A tyrosine sits on a helix at the center of this binding site, offering a broad aromatic face, with a glycine one turn before it and an arginine immediately after. The target is a transcriptional repressor from Spirochaetales, possibly a single domain of it, and the binder is a 64-residue miniprotein with two helices.

Target sequence: MEGKERTRKRSRQREEILAVLRSTKEHPTAAMLHSAARKRIPRLSLGTVYRNLDVLEEMGLVLHIRNGNAQDRFDGDVSPHYHFVCDVCGAVLDMALPYRPELDEAATREGFRVLGHRLDFHGTCPACSKP

Starting binder sequence: SRRLRQRIFNRLLAIAKKIYNETHDELEEELERGEDPEEVERKKEILDEVFDRAYLEFEEILKL

The predicted pose of the binder on its target:
Amino acid sequence: MEGKERTRKRSRQREEILAVLRSTKEHPTAAMLHSAARKRIPRLSLGTVYRNLDVLEEMGLVLHIRNGNAQDRFDGDVSPHYHFVCDVCGAVLDMALPYRPELDEAATREGFRVLGHRLDFHGTCPACSKP
Amino acid sequence: SRRLRQRIFNRLLAIAKKIYNETHDELEEELERGEDPEEVERKKEILDEVFDRAYLEFEEILKL
Repeated sequence: MEGKERTRKRSRQREEILAVLRSTKEHPTAAMLHSAARKRIPRLSLGTVYRNLDVLEEMGLVLHIRNGNAQDRFDGDVSPHYHFVCDVCGAVLDMALPYRPELDEAATREGFRVLGHRLDFHGTCPACSKP
Repeated sequence: SRRLRQRIFNRLLAIAKKIYNETHDELEEELERGEDPEEVERKKEILDEVFDRAYLEFEEILKL
């Protein structure tokens, strides 16, 4: 009984984190997710959020967008697409540029066993480029 | 510099996450060995509180 209750608690926490991610296009940080998820799970800890994000990433349900110049961001849309990362403000934006599966094909022709690719552009976003 | 503070924050956070996960796994092992579930839950609450407080201190580093 206790093991079943703990499994249901962990499932509820993970489902809420994923629901928050899927409700936004903003690519939140773990701290932002924590704050939003506490509206429905008031005692949720930030450590639990990070642990569940690791599980969700391993399950292929969340993309982890690493950024050495700002806090990491998370994307609930795991469909193939690209991101732009602003080096000035840290914003992470979806690219309108279509996914390019021919890049995997080109790498395969070089003799590699290709399992996929990721591509993040970086530079200065339009808002940070304004005088 | 803001970049240095961000780099230190990221490194501290990575270490804190590692410690959190290792301790969480140790507590799960205590449950599997038959330790009192209420005692283990209390230890997990302490772990969560410690991590959350550490995170707040790391955020203060970004403001230095």

That tyrosine is the target's Tyr50, in a helical stretch running from Leu46 to Asp54. The site also includes the target's loop around Gly68 to Gln71 and a basic helix bearing Arg6 and Arg10. Every structure and effect described here comes from computational prediction, and none is measured. Each variant carries one or more replacements in the binder and is compared with the incumbent, the best design so far, which at first is the starting sequence.

We begin with Y55G, and my guess from the modelling is that it weakens binding. On the binder's second helix, Tyr55 rests against the target's Ala31 and Leu46 and hydrogen-bonds to its Gln71. Glycine has no side chain for either job and also tends to loosen helices. The binder's Glu41 loses its salt bridge to the target's Lys9 too, and a new contact from binder Leu62 to target Gln71 evidently does not compensate.

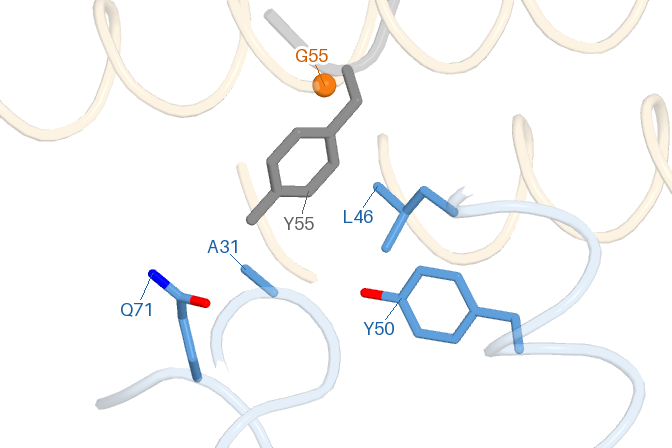
Y55G beside the target's Ala31, Leu46, Tyr50 and Gln71, with the old side chain gray, the new one orange and target residues blue. These views use one predicted model apiece and draw its polar contacts as dashes; the text counts only contacts that most of the models share.

For F9H, our calculations indicate that complex formation is disfavored. Phe9, on the binder's first helix, lies against the target's Gln71, whereas histidine only grazes it. The binder's Glu59 picks up a hydrogen bond to that glutamine, but the larger, less polar ring seems the better partner.

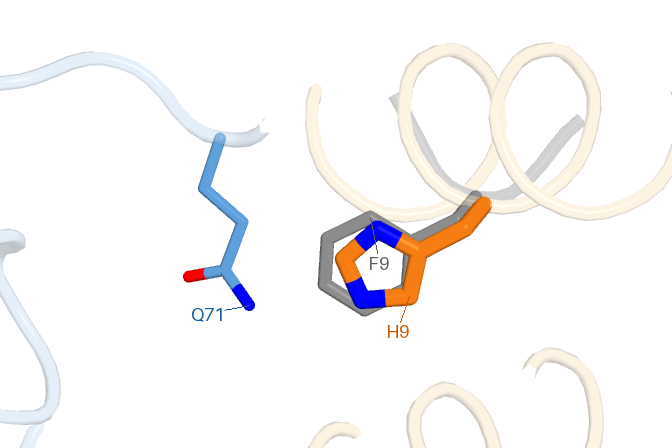
F9H with the target's Gln71.

Against the incumbent, the variant with Q6A, F9L, Y20L and D25E loses heavily on predicted affinity. In the incumbent, Gln6 and Phe9 cover the target's Asn69, Ala70 and Gln71, Tyr20 hydrogen-bonds to target Thr48, and Asp25 pairs with target Arg51. Several of these side chains shrink at once, but the model cannot place the variant reliably, so we cannot single out a cause.

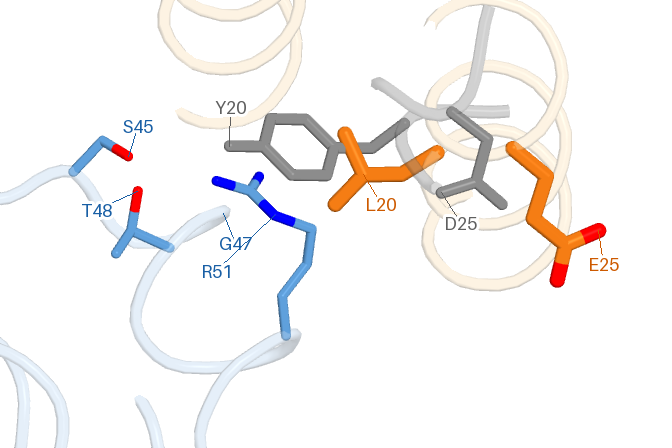
Y20L and D25E near the target's Ser45, Gly47, Thr48 and Arg51.

If the binder takes on E45D, its predicted engagement with the target is essentially preserved. Glutamate and aspartate at this second-helix position both form a salt bridge with the target's Arg43, whose flexible side chain can presumably accommodate the shorter acid. With no clear gain, the incumbent stays.

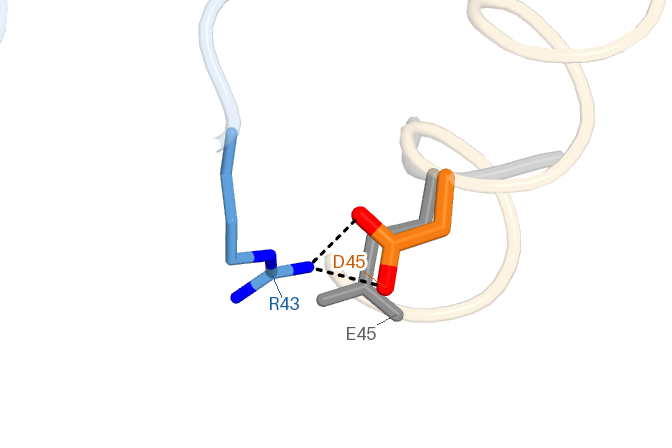
E45D with the target's Arg43.

So, Y20T, L31I, D48E and F51M together versus the incumbent: the variant is expected to bind far more weakly. It has no dependable modelled position. The replacements remove the binder's rings over the target's Gly47, lengthen the acid that hydrogen-bonds to target Ser45, and reshape the leucine touching target Arg6. Any of these could contribute.

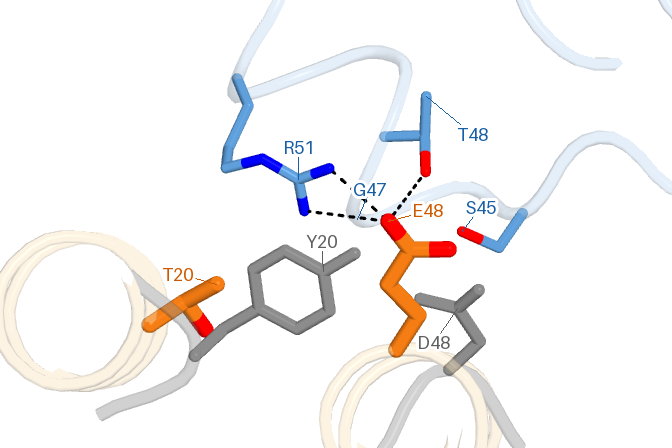
D48E and Y20T near the target's Ser45, Gly47, Thr48 and Arg51.

Next come Q6R, K17R, F51Y and D52N, which the modelling leads me to think weaken binding greatly. The original residues meet the target's Asn69 loop, Tyr50 and the segment from Ser45 to Gly47. Some of the replacements look conservative, but together they add bulk and make the binder more positive beside an already basic site. The predicted arrangement is too uncertain to test that explanation.

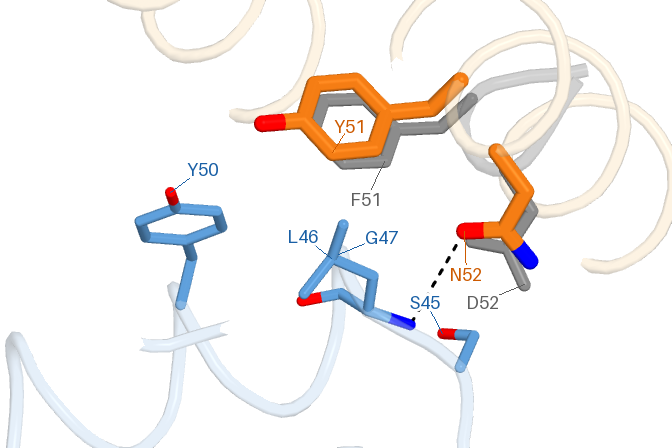
F51Y and D52N near the target's Ser45, Leu46, Gly47 and Tyr50.

With F51W alone, the calculations point to less favorable complex formation. On the binder's second helix, tryptophan touches the same target residues as phenylalanine: Leu46, Gly47 and Tyr50. The contacts therefore do not explain the loss, though the larger ring may fit this surface less comfortably.

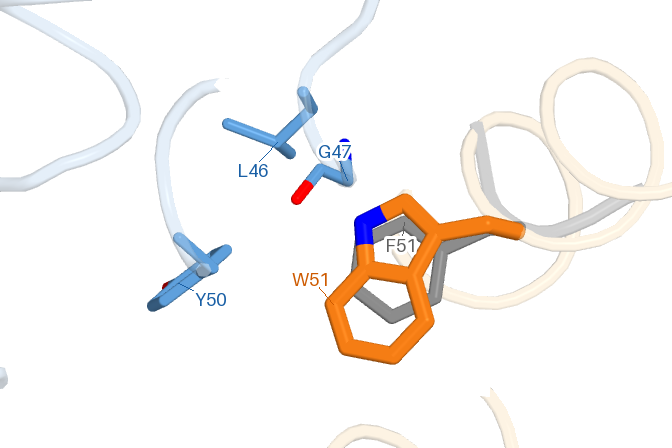
F51W against the target's Leu46, Gly47 and Tyr50.

Set against the incumbent, the combination of Q6M, N10P, P37E and Y55K loses by a wide margin in predicted affinity. No trustworthy complex emerges. The binder's Asn10 normally hydrogen-bonds to the backbone of target Gly68, and proline both removes that donor and is likely to distort the first helix. The binder also gives up its Tyr55 ring. These are plausible causes, but the result cannot judge any replacement individually.

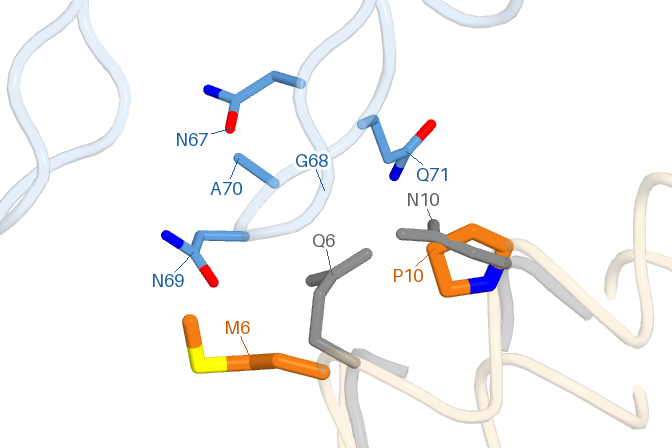
Q6M and N10P, with the variant laid onto the earlier design's pose, near the target's Asn67 to Gln71.

Should the binder take on D25K, its engagement is predicted to be impaired. Asp25, on the first helix, forms a salt bridge with the target's Arg51, while lysine shares the arginine's charge and finds no lasting partner. The binder's Asn21 also switches its hydrogen bond from target Arg51 to Asp54, and binder Tyr55 leaves target Ala31. Reversing one charge appears to unsettle a wider network.

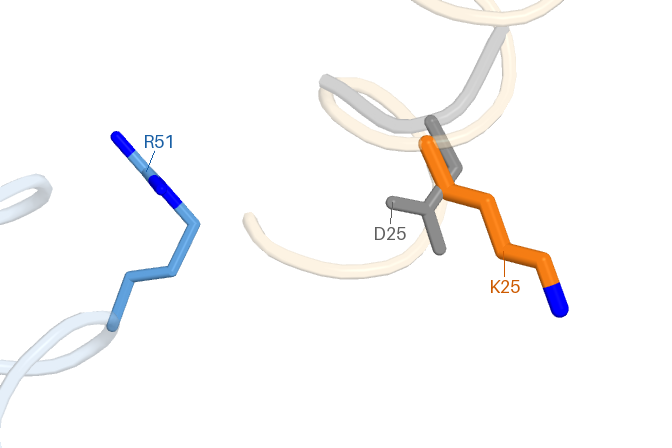
D25K with the target's Arg51.

Now K17E with Y55R versus the incumbent: the prediction is much weaker binding. The binder's Lys17 lies along the target's Tyr50, and glutamate would put a shorter, negative side chain there, near target Asp54. Arginine trades the Tyr55 ring for a charge beside the target's nonpolar Ala31 and Leu46. Both could hurt, but the model settles on no convincing placement.

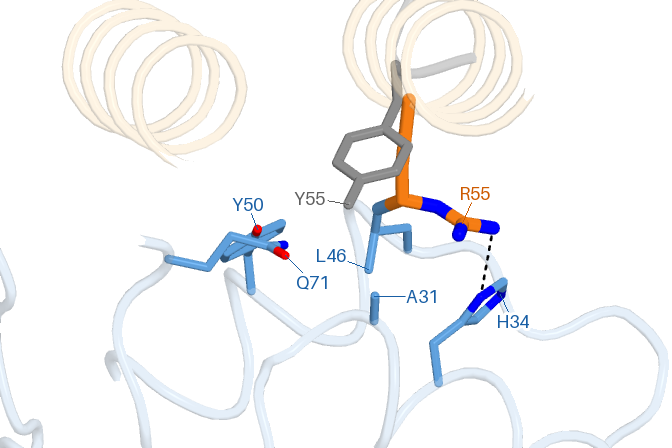
Y55R near the target's Ala31, His34, Leu46, Tyr50 and Gln71.

Taking L13F and E41F together, my guess from the computed result is that binding weakens sharply. At binder position 13, phenylalanine still contacts the target's Tyr50, as leucine does. At position 41 it gives up the salt bridge to target Lys9 and gains nothing steady. Crowding at the tyrosine and loss of an acid are both possible explanations, and this variant does not separate them.

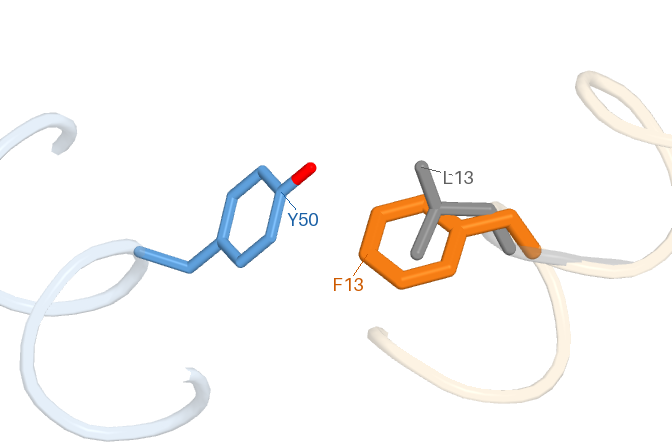
L13F against the target's Tyr50.

For F9K with E41D, our calculations indicate a less favorable complex. Binder Lys9 hardly reaches the target's Gln71, echoing histidine at this position. Binder Asp41 forms a salt bridge with target Arg6 in place of the one to target Lys9, and binder Asn10 gains a hydrogen bond to the backbone of target Asn67. Losing the phenylalanine is the likelier cause, although the aspartate is not tested alone.

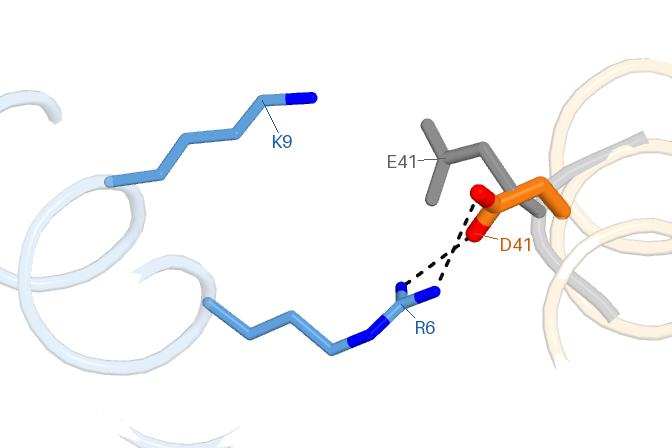
E41D with the target's Arg6 and Lys9.

Against the incumbent, the P37E variant wins on predicted affinity. Pro37, near the start of the binder's second helix, simply touches the target's Glu2. Glutamate keeps that contact and adds a salt bridge to target Arg6, which plausibly outweighs the nearness of two negative charges. The bridge from binder Glu41 to target Lys9 disappears, so it seems dispensable. P37E is carried forward, a reminder that a replacement can help despite having appeared in a poor combination.

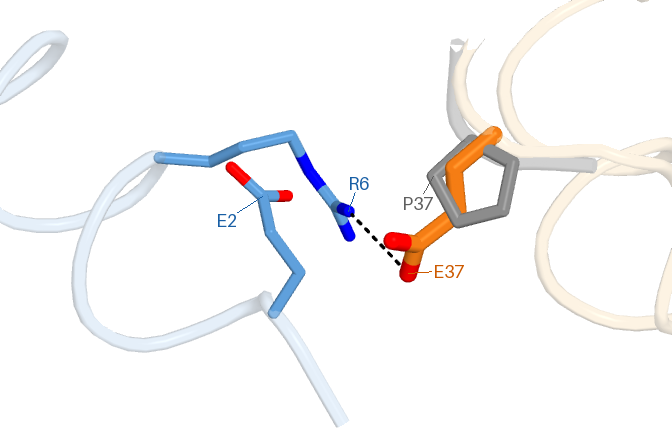
P37E with the target's Glu2 and Arg6.

If this new incumbent takes on Q6R, its engagement is expected to be severely impaired. The binder's Gln6 lies across the target's Gly68, Asn69 and Ala70. Arginine hydrogen-bonds to the Asn69 backbone but no longer covers Gly68, and the binder's Arg2 loses its bond to the backbone of target Val88. A long cation so near Arg2 may disturb the fit at this end of the helix.

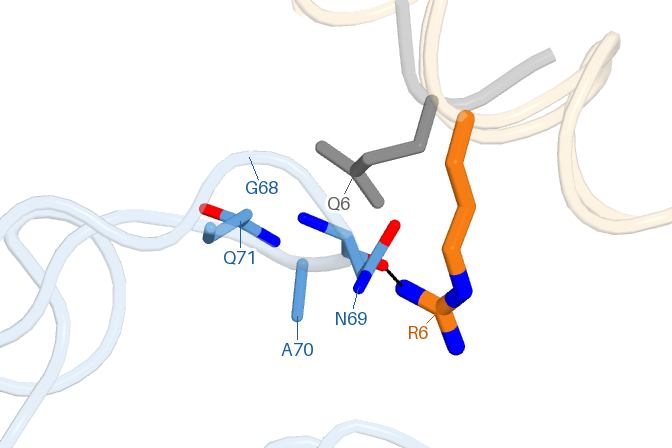
Q6R at the target's Gly68, Asn69, Ala70 and Gln71.

So, R2L versus the incumbent: the variant binds more weakly in the model. At the tip of the first helix, the binder's Arg2 hydrogen-bonds to the backbone of the target's Asn69, Asp87 and Val88. Exposed loop carbonyls suit arginine's donor groups, whereas leucine has none and makes no persistent contact. The bridge from binder Glu41 to target Lys9 returns without making up the difference.

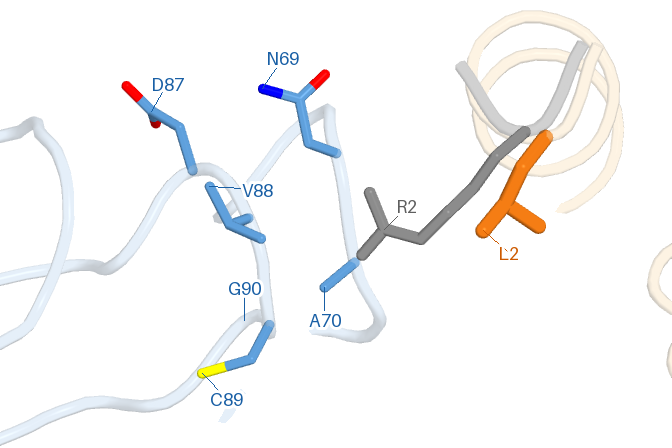
R2L near the target's Asn69, Ala70 and Asp87 to Gly90.

Turning to H24Y with E45R, my guess from the prediction is that the pair strengthens binding. The binder's His24 touches and hydrogen-bonds to the target's Arg51, while Tyr24 keeps only the packing. An electron-rich ring is a good partner for arginine, which may explain the gain. Binder position 45 has no steady contact in either this incumbent or the variant, though an indirect effect remains possible. Both replacements are carried forward.

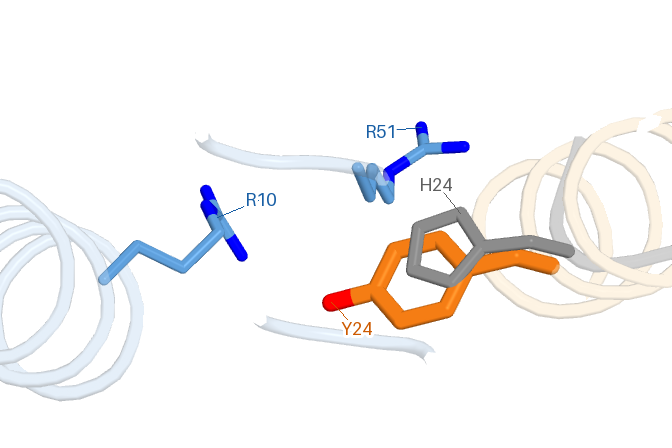
H24Y with the target's Arg10 and Arg51.

For F9T, L13Y, Y20N and F51Y together, the calculations indicate that complex formation is strongly disfavored. Small polar residues replace the binder's rings at target Gln71 and Gly47, and new hydroxyls arrive where nonpolar side chains meet target Tyr50. This could spoil the central packing, but without a credible modelled complex the contributions remain unknown.

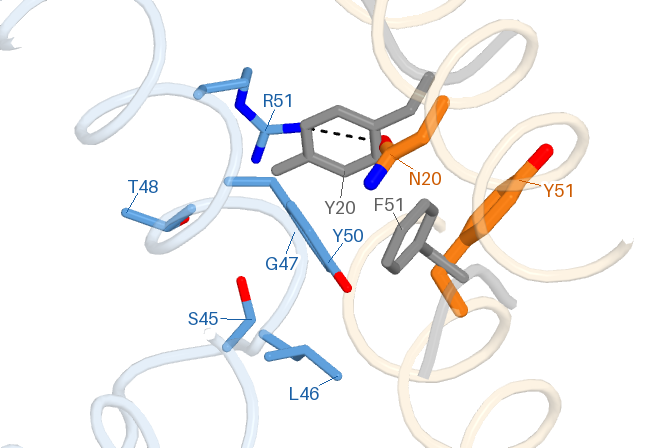
Y20N and F51Y near the target's Ser45 to Thr48, Tyr50 and Arg51.

Against the incumbent, Y20M loses on predicted affinity. Methionine keeps the binder's contacts with target Gly47 and Arg51 but cannot reproduce the tyrosine's hydrogen bonds to the side chain and backbone of target Thr48. Binder Asp52 gains contacts along target Ser45 to Gly47, while binder Arg2, Gln6 and Asn21 each lose some. The tyrosine hydroxyl may help hold the whole helix in register.

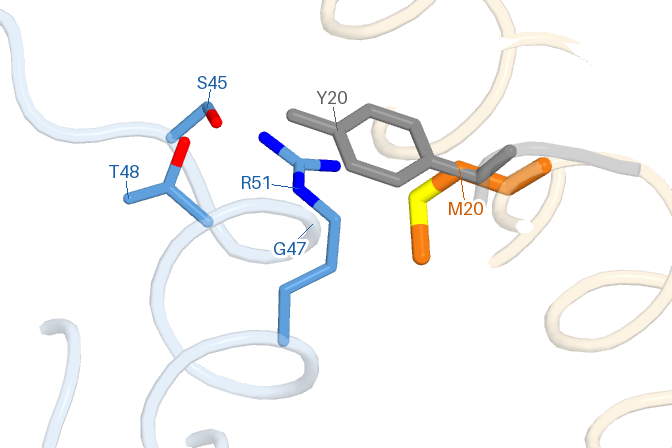
Y20M near the target's Ser45, Gly47, Thr48 and Arg51.

If the binder takes on Q6M, E29D, E32D and E57I, its engagement is predicted to be enhanced. Binder Met6 retains glutamine's contacts with target Gly68, Asn69 and Ala70 and extends to Gln71, although binder Arg3 loses a hydrogen bond to Asn69. Binder Asp32 only brushes target Arg6, and positions 29 and 57 have no regular partner. The flexible, uncharged methionine is the most visible explanation, but it is not isolated. All four replacements are kept.

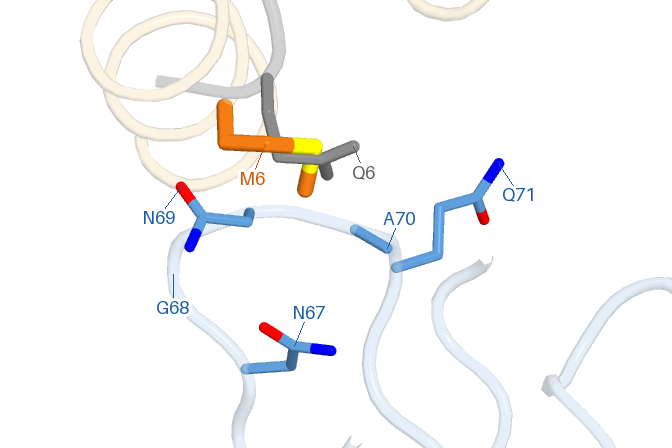
Q6M along the target's Asn67 to Gln71.

That variant is the best design overall, carrying Q6M, H24Y, E29D, E32D, P37E, E45R and E57I. Its modelled interface is confident, and it is predicted to bind far better than the starting design.

Final binder sequence: SRRLRMRIFNRLLAIAKKIYNETYDELEDELDRGEDEEEVERKKRILDEVFDRAYLIFEEILKL

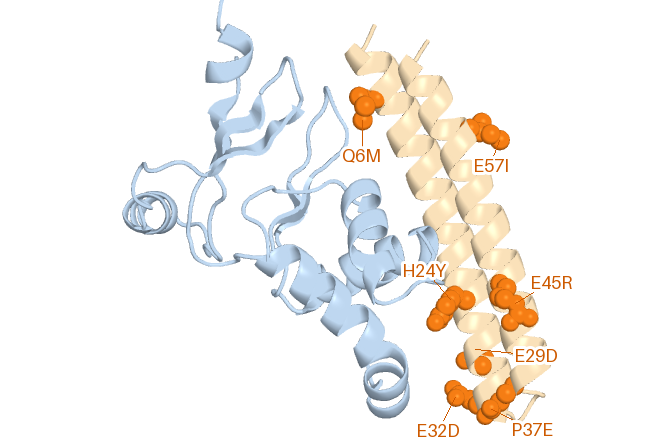
The whole final complex, with the target pale blue, the binder pale orange and side chains that differ from the start shown as orange spheres.

For this target, the predictions favor a binder with well-fitted rings around the helix bearing Tyr50. Binder Phe51 and Tyr55 cover target Leu46 and Tyr50, with Leu13 and Lys17 alongside, while binder Tyr20 lies over target Gly47 and hydrogen-bonds to Thr48. The target's Arg51 is best met by an acid at binder position 25, supported by Asn21 and probably by tyrosine at 24. Binder Asp48 and Asp52 supply hydrogen bonds to target Ser45 and the Leu46 backbone.

At the target's loops, the predictions favor arginine at binder position 2, phenylalanine at 9 and an uncharged side chain, possibly best methionine, at 6. Toward the basic helix they favor glutamate at 37, although its salt bridge is not among the final design's steady contacts, and Glu28 remains paired with target Arg10. They argue against positive charge at binder positions 6 and 25, a bulkier ring at 51, losing the tyrosine at 20 or 55, and replacing several central contact residues at once.